Researcher: The target is an arsenate reductase (glutaredoxin) from an unclassified Flavobacteriaceae bacterium, and the site is a largely charged patch of mostly helices and loops. The binder is a nanobody.

Target sequence: MMSLTLYHNPRCRKSREAVQYLEENNLSFEIVKYLEHPFDKNTLSDVLKKIDRKPSEILRKNEVLWKNQYASKNLSENKILELLVNEPKLIERPIVTAANKGVLARPIENLIDFLK

Starting binder: EVQLVESGGGLVQPGGSLRLSCAASGRTDSIARMGWFRQAPGQEREFVALISWYYGTTDYSDSAKGRFTISRDNAKNTVYLQMNSLKPEDTGVYFCAARDKYNVALWYWGQGTQVTVSS

Folding the sequences together gives this model.
């Protein structure tokens, strides 16, 4: 049985679309609201490896916090990882993982194809 | 678009070794994983080995474990498959493959290189 985890922000339309897709297809999954139950450095790093993304590649660069405080600082990937752990609203979503793989479900077609 | 060009195939005796190379060009920053599949006549393509482009983590089929080693040189956009202790069962066309990080259904394929293990 594939154990799925969805890293969810209920205020995000694409995150809600992912929940709806999993429910409509009767798939079993765990929801983690990562703004309420944040990643630590190890758990975020594990998710990044599953989805094959660098920290900078899941960074929400349109956020005012990023633009105002960090965009000009030319941070290393390790520093961006630390930033995402400390400021989880900067993490792009939704993310769906299984045991050894995962996807950033943006667009939703990535989730559909991941589950085939 | 990513283009993949394989080299290093050939004829080798059982117990021998070959090293395959696959060079990637084009939009290589979009590659999530890269590696090798193989296809014997009358068979479906089967997974051999993959390596994560950024993280370097490796994954091997059961038949490859212990005999094959995948590695990468990101400066050259190239992956290598070192194949040791080759058996007749390893005969087939070896395809370089790369999976897109942004569209998970999107795989790029090379043309294939023939590996023949025979006395």
């Amino acid at each position: 049985m594939m154990s799925l985890t969805l890293y969810h922000n209920p205020r995000c339309r694409k995150s809600r679309e992912a929940v709806q897709y999993l429910e409509e297809n009767n798939l079993s999954f765990e929801i983690v609201k990562y703004l309420e139950h944040p990643f630590d450095k190890n758990t975020l790093s594990d998710v990044l490896k599953k989805i094959d993304r660098k920290p900078s590649e899941i960074l929400r660069k349109n956020e005012v916090l990023w633009k105002n405080q960090y965009a000009s600082k030319n941070l290393s990937e390790n520093k961006i990882l630390e930033l995402l752990v400390n400021e989880p609203k900067l993490i792009e979503r939704p993310i769906v993982t299984a045991a050894n793989k995962g996807v950033l479900a943006r667009p939703i077609e990535n989730l559909i194809d991941f589950l085939k | 678009e990513v283009q993949l060009v394989e080299s290093g195939g050939g004829l080798v005796q059982p117990g021998g070794s070959l090293r395959l190379s696959c060079a990637a060009s084009g939009r290589t920053d979009s590659i999530a994983r890269m590696g090798w599949f193989r296809q014997a006549p009358g068979q479906e393509r089967e997974f051999v080995a993959l390596i994560s482009w950024y993280y370097g983590t490796t994954d091997y089929s059961d038949s490859a474990k212990g005999r094959f080693t995948i590695s990468r040189d990101n400066a050259k956009n190239t992956v290598y498959l070192q194949m040791n202790s080759l058996k007749p069962e390893d005969t087939g066309v070896y395809f370089c493959a790369a999976r897109d990080k942004y569209n998970v259904a999107l795989w790029y394929w090379g043309q294939g290189t023939q590996v023949t293990v025979s006395s």

Modeller: The site includes target Leu48 to Lys50, Asp52 to Pro55, Glu57, Val103, Asn110 and Asp113. Numbering is sequential along each chain, with no antibody scheme. All structures and binding outcomes here are computed, so experiments could tell a different story.

Researcher: The first trial is R33Q. Binder Arg33, in CDR1, rests against target Asp52 and forms a salt bridge with it. What happens?

Modeller: Predicted binding is much weaker than for the starting design, and no reliable pose emerges. Glutamine can hydrogen-bond but is neutral, so the lost charge pairing is a likely cause.

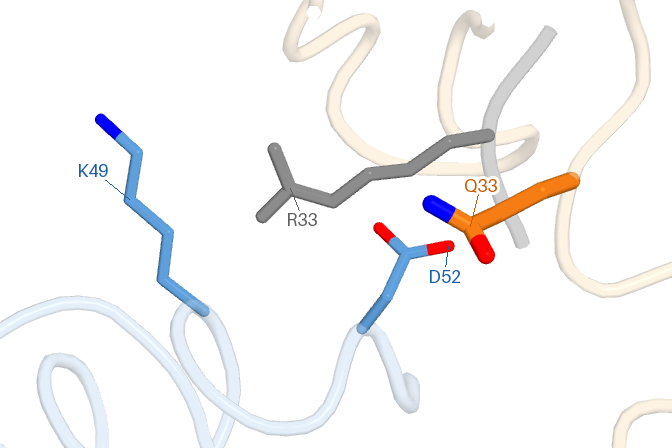
R33Q is shown with the old side chain gray, the new one orange, and target Lys49 and Asp52 blue. Dashes in these pictures mark polar contacts in a single prediction; a bond that most other predictions lack is treated as absent in the text.

Researcher: What about K101R with A105L, in CDR3? Binder Lys101 touches target Arg53 and forms a salt bridge with Glu57, while binder Ala105 touches target Asp113.

Modeller: The pair greatly underperforms the start in silico. Its placement is uncertain. Either larger side chain might fit poorly, but their effects cannot be separated here.

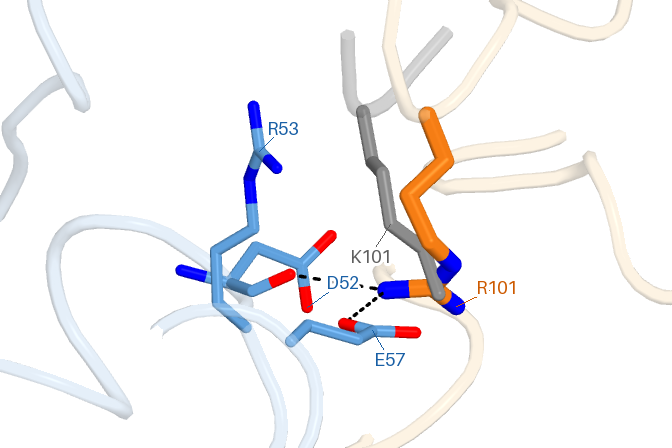
K101R is shown with target Asp52, Arg53 and Glu57.

Researcher: And Y102K? Binder Tyr102 lies against target Arg53, and its backbone hydrogen-bonds to target Asn110.

Modeller: Predicted binding is about unchanged, so the start remains the running best. Lys102 keeps the backbone bond but loses the Arg53 contact, and binder Val104 loses its own backbone bond to Asn110. The ring appears dispensable in this setting.

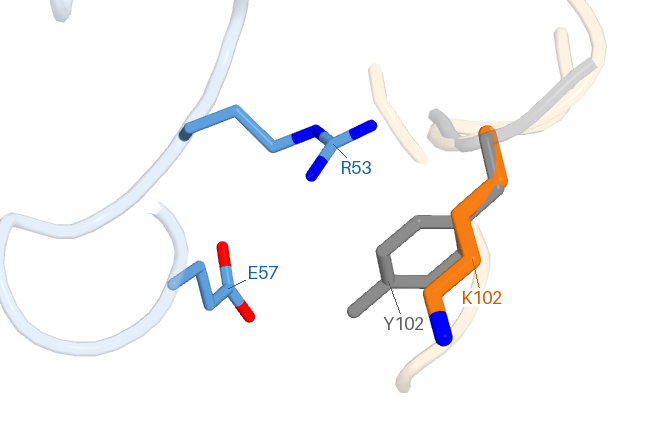
Y102K appears beside target Arg53 and Glu57.

Researcher: K101E reverses the charge of the binder lysine that meets target Arg53 and Glu57. How does it fare?

Modeller: Predicted binding is far weaker, with no dependable pose. Glutamate probably replaces attraction to Glu57 with repulsion.

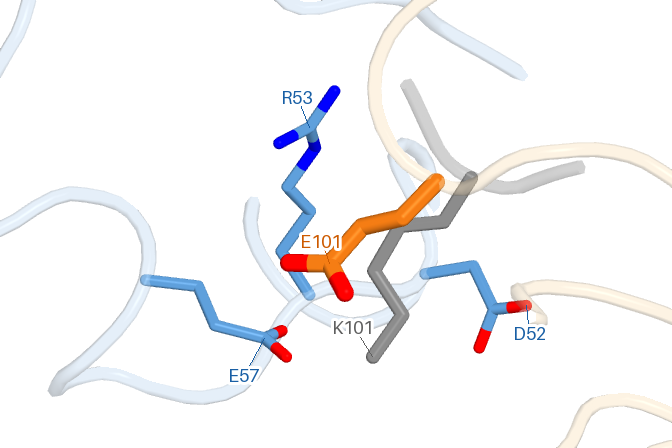
K101E is drawn with target Asp52, Arg53 and Glu57.

Researcher: In CDR2, binder Tyr54 leans on target Lys54. What does Y54D do?

Modeller: It outperforms the start in silico and becomes the running best. Binder Asp54 still touches target Lys54, though it also sits near the like-charged Glu57. Attraction to the lysine may outweigh that repulsion, although no salt bridge is modelled.

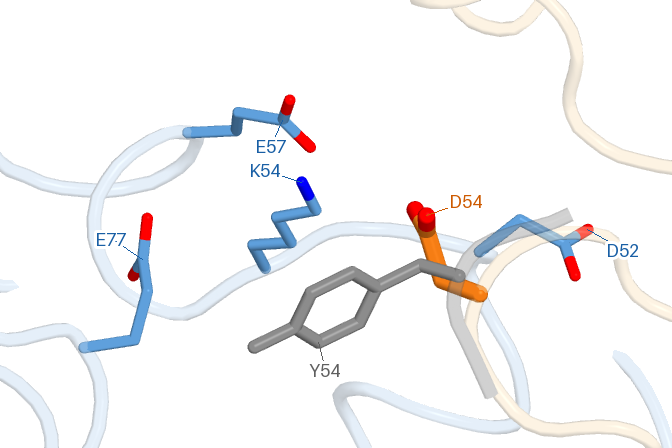
Y54D is shown among target Asp52, Lys54, Glu57 and Glu77.

Researcher: With Asp54 carried forward, what about Y55M? Binder Tyr55 contacts target Leu48, Lys49, Asp52 and Arg53, and hydrogen-bonds to the Arg53 backbone.

Modeller: Predicted binding is much weaker than for the running best. The variant cannot be placed reliably. Methionine is hydrophobic but lacks the flat ring and hydroxyl, and either may matter.

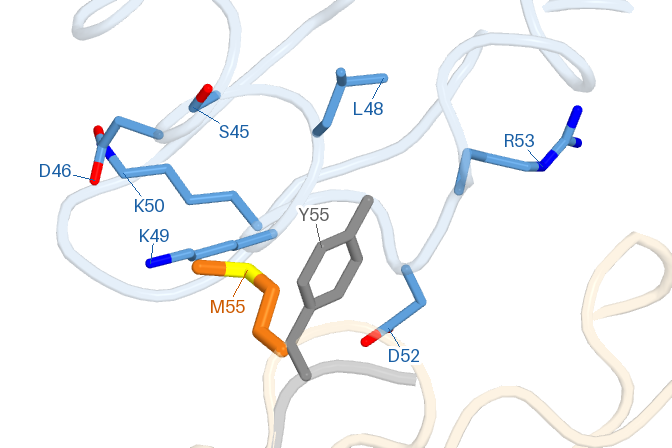
Y55M is overlaid on the earlier pose, near target residues including Leu48, Lys49, Asp52 and Arg53.

Researcher: Y55D with Y102N changes that same tyrosine, plus the one touching target Arg53 and Asn110. What is the result?

Modeller: It underperforms by a wide margin in silico and has no trustworthy pose. Two rings give way to small polar groups, plausibly costing packing, but neither substitution can be singled out.

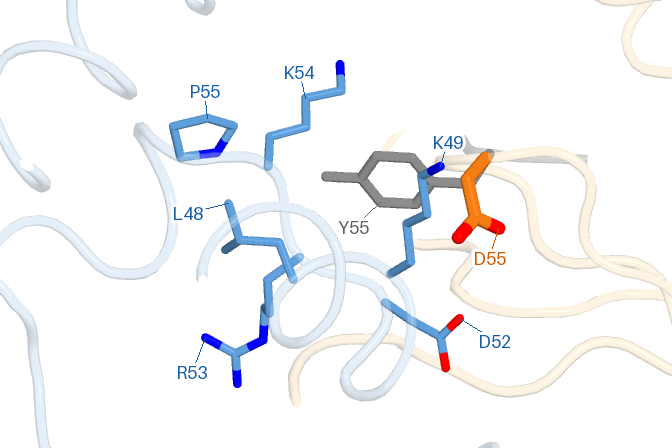
Y55D is laid onto the earlier pose, with target Leu48, Lys49 and Asp52 to Pro55.

Researcher: How about A32G with Y102F? Binder Ala32 touches target Asp52, and binder Tyr102 still meets target Arg53 and Asn110.

Modeller: Predicted binding is stronger, and both substitutions join the running best. Gly32 only grazes Asp52. Phe102 keeps the tyrosine's contacts and adds target Glu57, while binder Val104 gains contact with target Val103. Trimming a methyl and a hydroxyl may let the loops settle better, though the credit belongs to the pair.

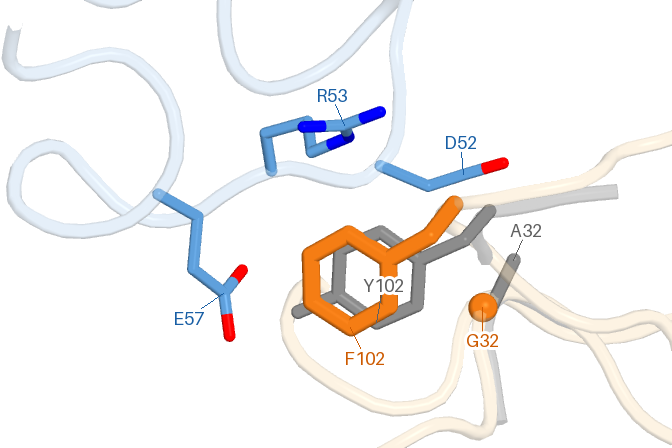
Y102F and A32G appear with target Asp52, Arg53 and Glu57.

Researcher: Next is D29L with A105D. Binder Asp29 just brushes target Glu57, and binder Ala105 sits against target Asp113.

Modeller: That combination has far weaker predicted binding. Its pose is unresolved. Repulsion between the new Asp105 and Asp113 is plausible, but D29L could contribute too.

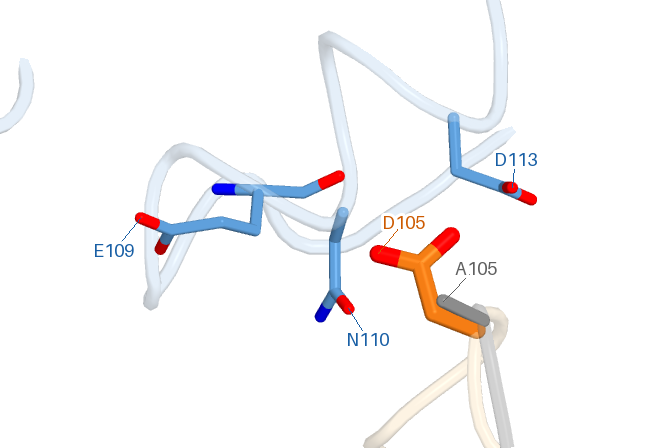
A105D is superimposed on the earlier pose beside target Glu109, Asn110 and Asp113.

Researcher: And Y55L with N103L? Binder Tyr55 lies against target Leu48, Lys49, Asp52 and Arg53, whereas binder Asn103 hardly reaches target Asn110.

Modeller: In silico, it greatly underperforms the running best, without a reliable pose. Leucine cannot make tyrosine's side-chain hydrogen bond, which may explain this, though N103L is not ruled out.

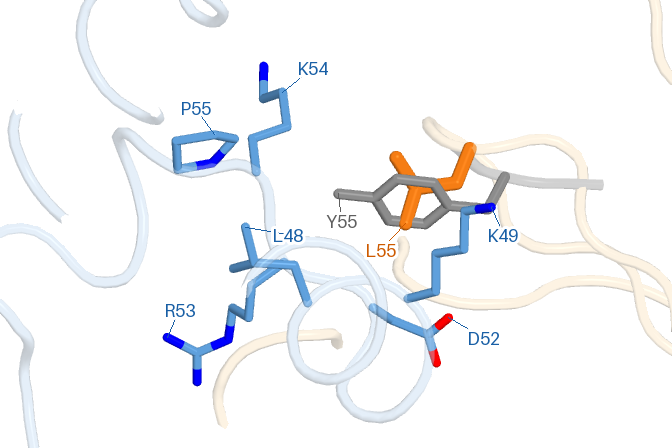
Y55L is shown with target Leu48, Lys49 and Asp52 to Pro55.

Researcher: Binder Phe102 contacts target Arg53 and Glu57, with a backbone bond to Asn110. What does F102Q give?

Modeller: Much weaker predicted binding, and no clear placement. Lost ring packing may contribute, yet lysine was tolerated here in the starting design. Glutamine's shorter hydrocarbon stretch or the changed background might matter; the contacts do not settle it.

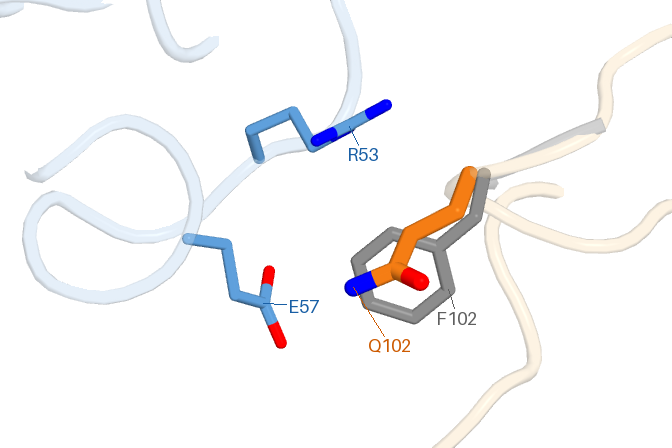
F102Q is overlaid on the earlier pose with target Arg53 and Glu57.

Researcher: What about Y55D alone, replacing the binder ring that bonds to the target Arg53 backbone?

Modeller: It underperforms heavily in silico, and its pose is uncertain. In this background the substitution is enough by itself, probably because aspartate is too short to replace the ring and brings negative charge near target Asp52.

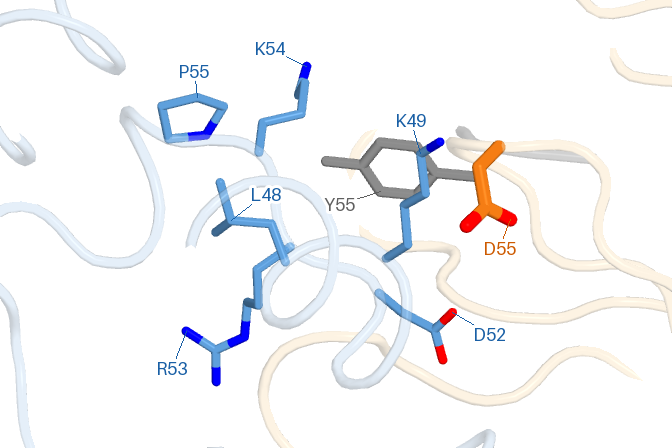
Y55D is placed on the earlier pose among target Leu48, Lys49 and Asp52 to Pro55.

Researcher: And K101R alone? Binder Lys101 now pairs with target Glu57, makes a backbone hydrogen bond to Arg53, and lies near the like-charged target Lys54.

Modeller: Predicted binding is far weaker. Arg101 holds no steady target contact and the pose shifts, separating binder Asp54 from target Lys54 and binder Val104 from target Asp113. Positive charge alone seems insufficient, and arginine's broad tip may not fit where lysine's does.

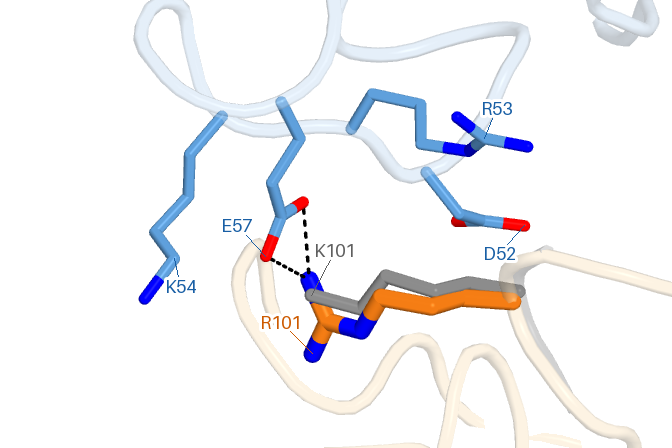
K101R is drawn with target Asp52, Arg53, Lys54 and Glu57.

Researcher: How does Y55H with R99E do? Binder Tyr55 contacts target Leu48, Lys49, Asp52 and Arg53, and binder Arg99 forms a salt bridge with Asp52.

Modeller: The pair strongly underperforms in silico, with no dependable pose. Glu99 would be expected to repel Asp52, and histidine has less reach than tyrosine. Either could be responsible.

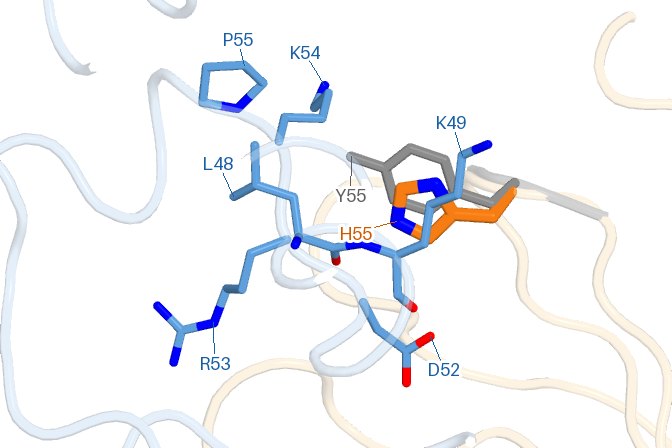
Y55H is laid onto the earlier pose beside target Leu48, Lys49 and Asp52 to Pro55.

Researcher: What about S30R with A105G? Binder Ser30 has no lasting target contact, and binder Ala105 rests on target Asp113.

Modeller: Predicted binding is stronger, making this the running best. Arg30 also lacks a steady contact, and Gly105 only skims Asp113, but binder Arg33 gains a hydrogen bond to the target Lys50 backbone. A small loop adjustment may be responsible, though neither substitution's own contacts explain the gain.

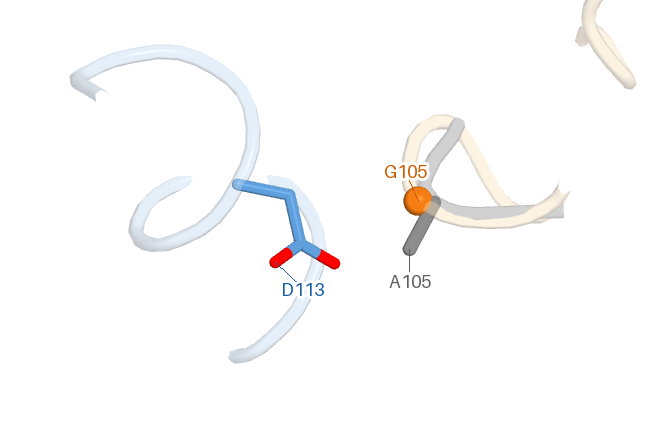
A105G appears next to target Asp113.

Researcher: With those carried forward, what does Y55D do? Binder Tyr55 has the same packing and the same bond to the target Arg53 backbone.

Modeller: Again predicted binding is much weaker, and the binder cannot be placed with confidence. The added substitutions apparently do not compensate for losing the tyrosine.

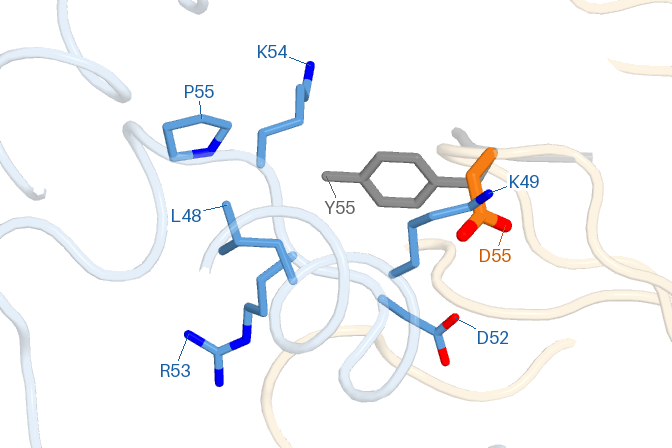
Y55D is superimposed on the earlier pose with target Leu48, Lys49 and Asp52 to Pro55.

Researcher: And D54W with K101Y? Binder Asp54 touches target Lys54, while binder Lys101 engages target Arg53 and Glu57.

Modeller: Together they greatly underperform in silico. No reliable pose results. Tyrosine cannot keep the Glu57 salt bridge, and tryptophan swaps charge for bulk beside Lys54, so both are plausible causes.

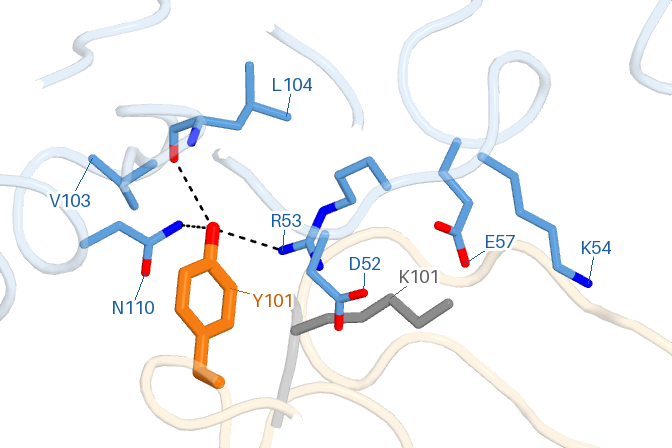
K101Y is shown with target residues including Arg53, Lys54, Glu57 and Asn110.

Researcher: Binder Arg33 now bonds to the target Lys50 backbone as well as pairing with Asp52. What happens with R33Y?

Modeller: Predicted binding is far weaker, and the pose is unresolved. As with glutamine, a neutral side chain cannot form the salt bridge, which suggests that charge matters here.

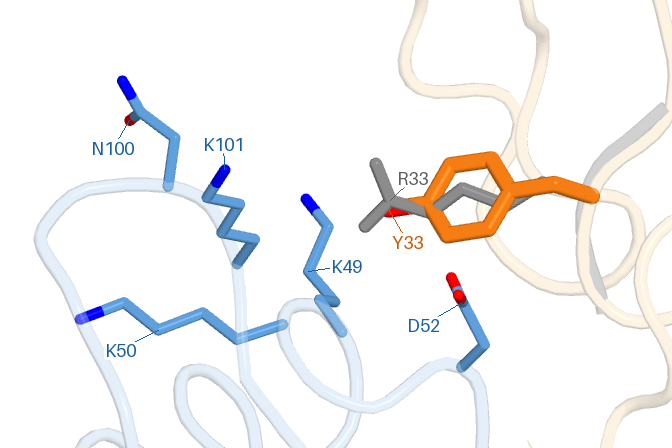
R33Y is overlaid on the earlier pose near target residues including Lys49, Lys50 and Asp52.

Researcher: Which design is best overall?

Modeller: The one carrying S30R, A32G, Y54D, Y102F and A105G. Its predicted binding is much stronger than the start's, and its interface is modelled with confidence.

Final binder: EVQLVESGGGLVQPGGSLRLSCAASGRTDRIGRMGWFRQAPGQEREFVALISWDYGTTDYSDSAKGRFTISRDNAKNTVYLQMNSLKPEDTGVYFCAARDKFNVGLWYWGQGTQVTVSS

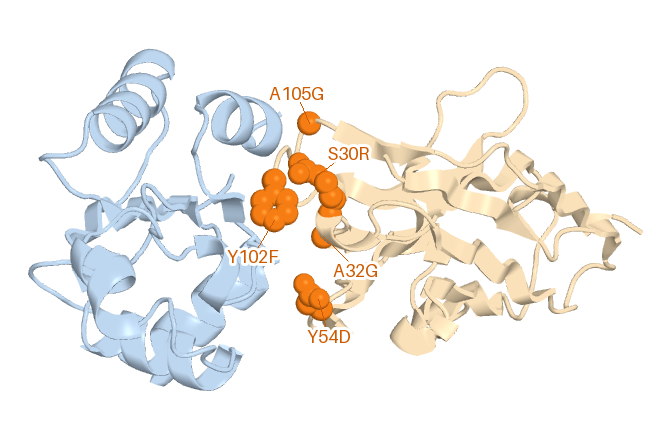
The whole final complex shows the target in pale blue, the binder in pale orange, and side chains that differ from the start as orange spheres.

Researcher: So what does this target want from a binder?

Modeller: The predictions favor specific positive partners for its acids: binder Arg33 and Arg99 for target Asp52, and binder Lys101 for target Glu57. Even arginine fails to replace that lysine, while the case for Arg99 rests on its contact and a paired substitution. They also favor binder Tyr55, with its ring against target Leu48, Lys49, Asp52 and Arg53 and its hydrogen bond to the Arg53 backbone.

Around that core, they prefer aspartate to tyrosine at binder position 54, beside target Lys54. Binder Phe102 and Val104 supply packing and backbone bonds to target Asn110. At position 102, tyrosine and lysine performed alike earlier, whereas glutamine is disfavored against phenylalanine. Binder Arg30, Gly32, Phe102 and Gly105 all arrived in pairs, so their individual benefits are uncertain.

The predictions argue against neutralizing or reversing the salt-bridging charges and against replacing Tyr55. More tentatively, they discourage bulk or negative charge at binder position 105, facing target Asp113.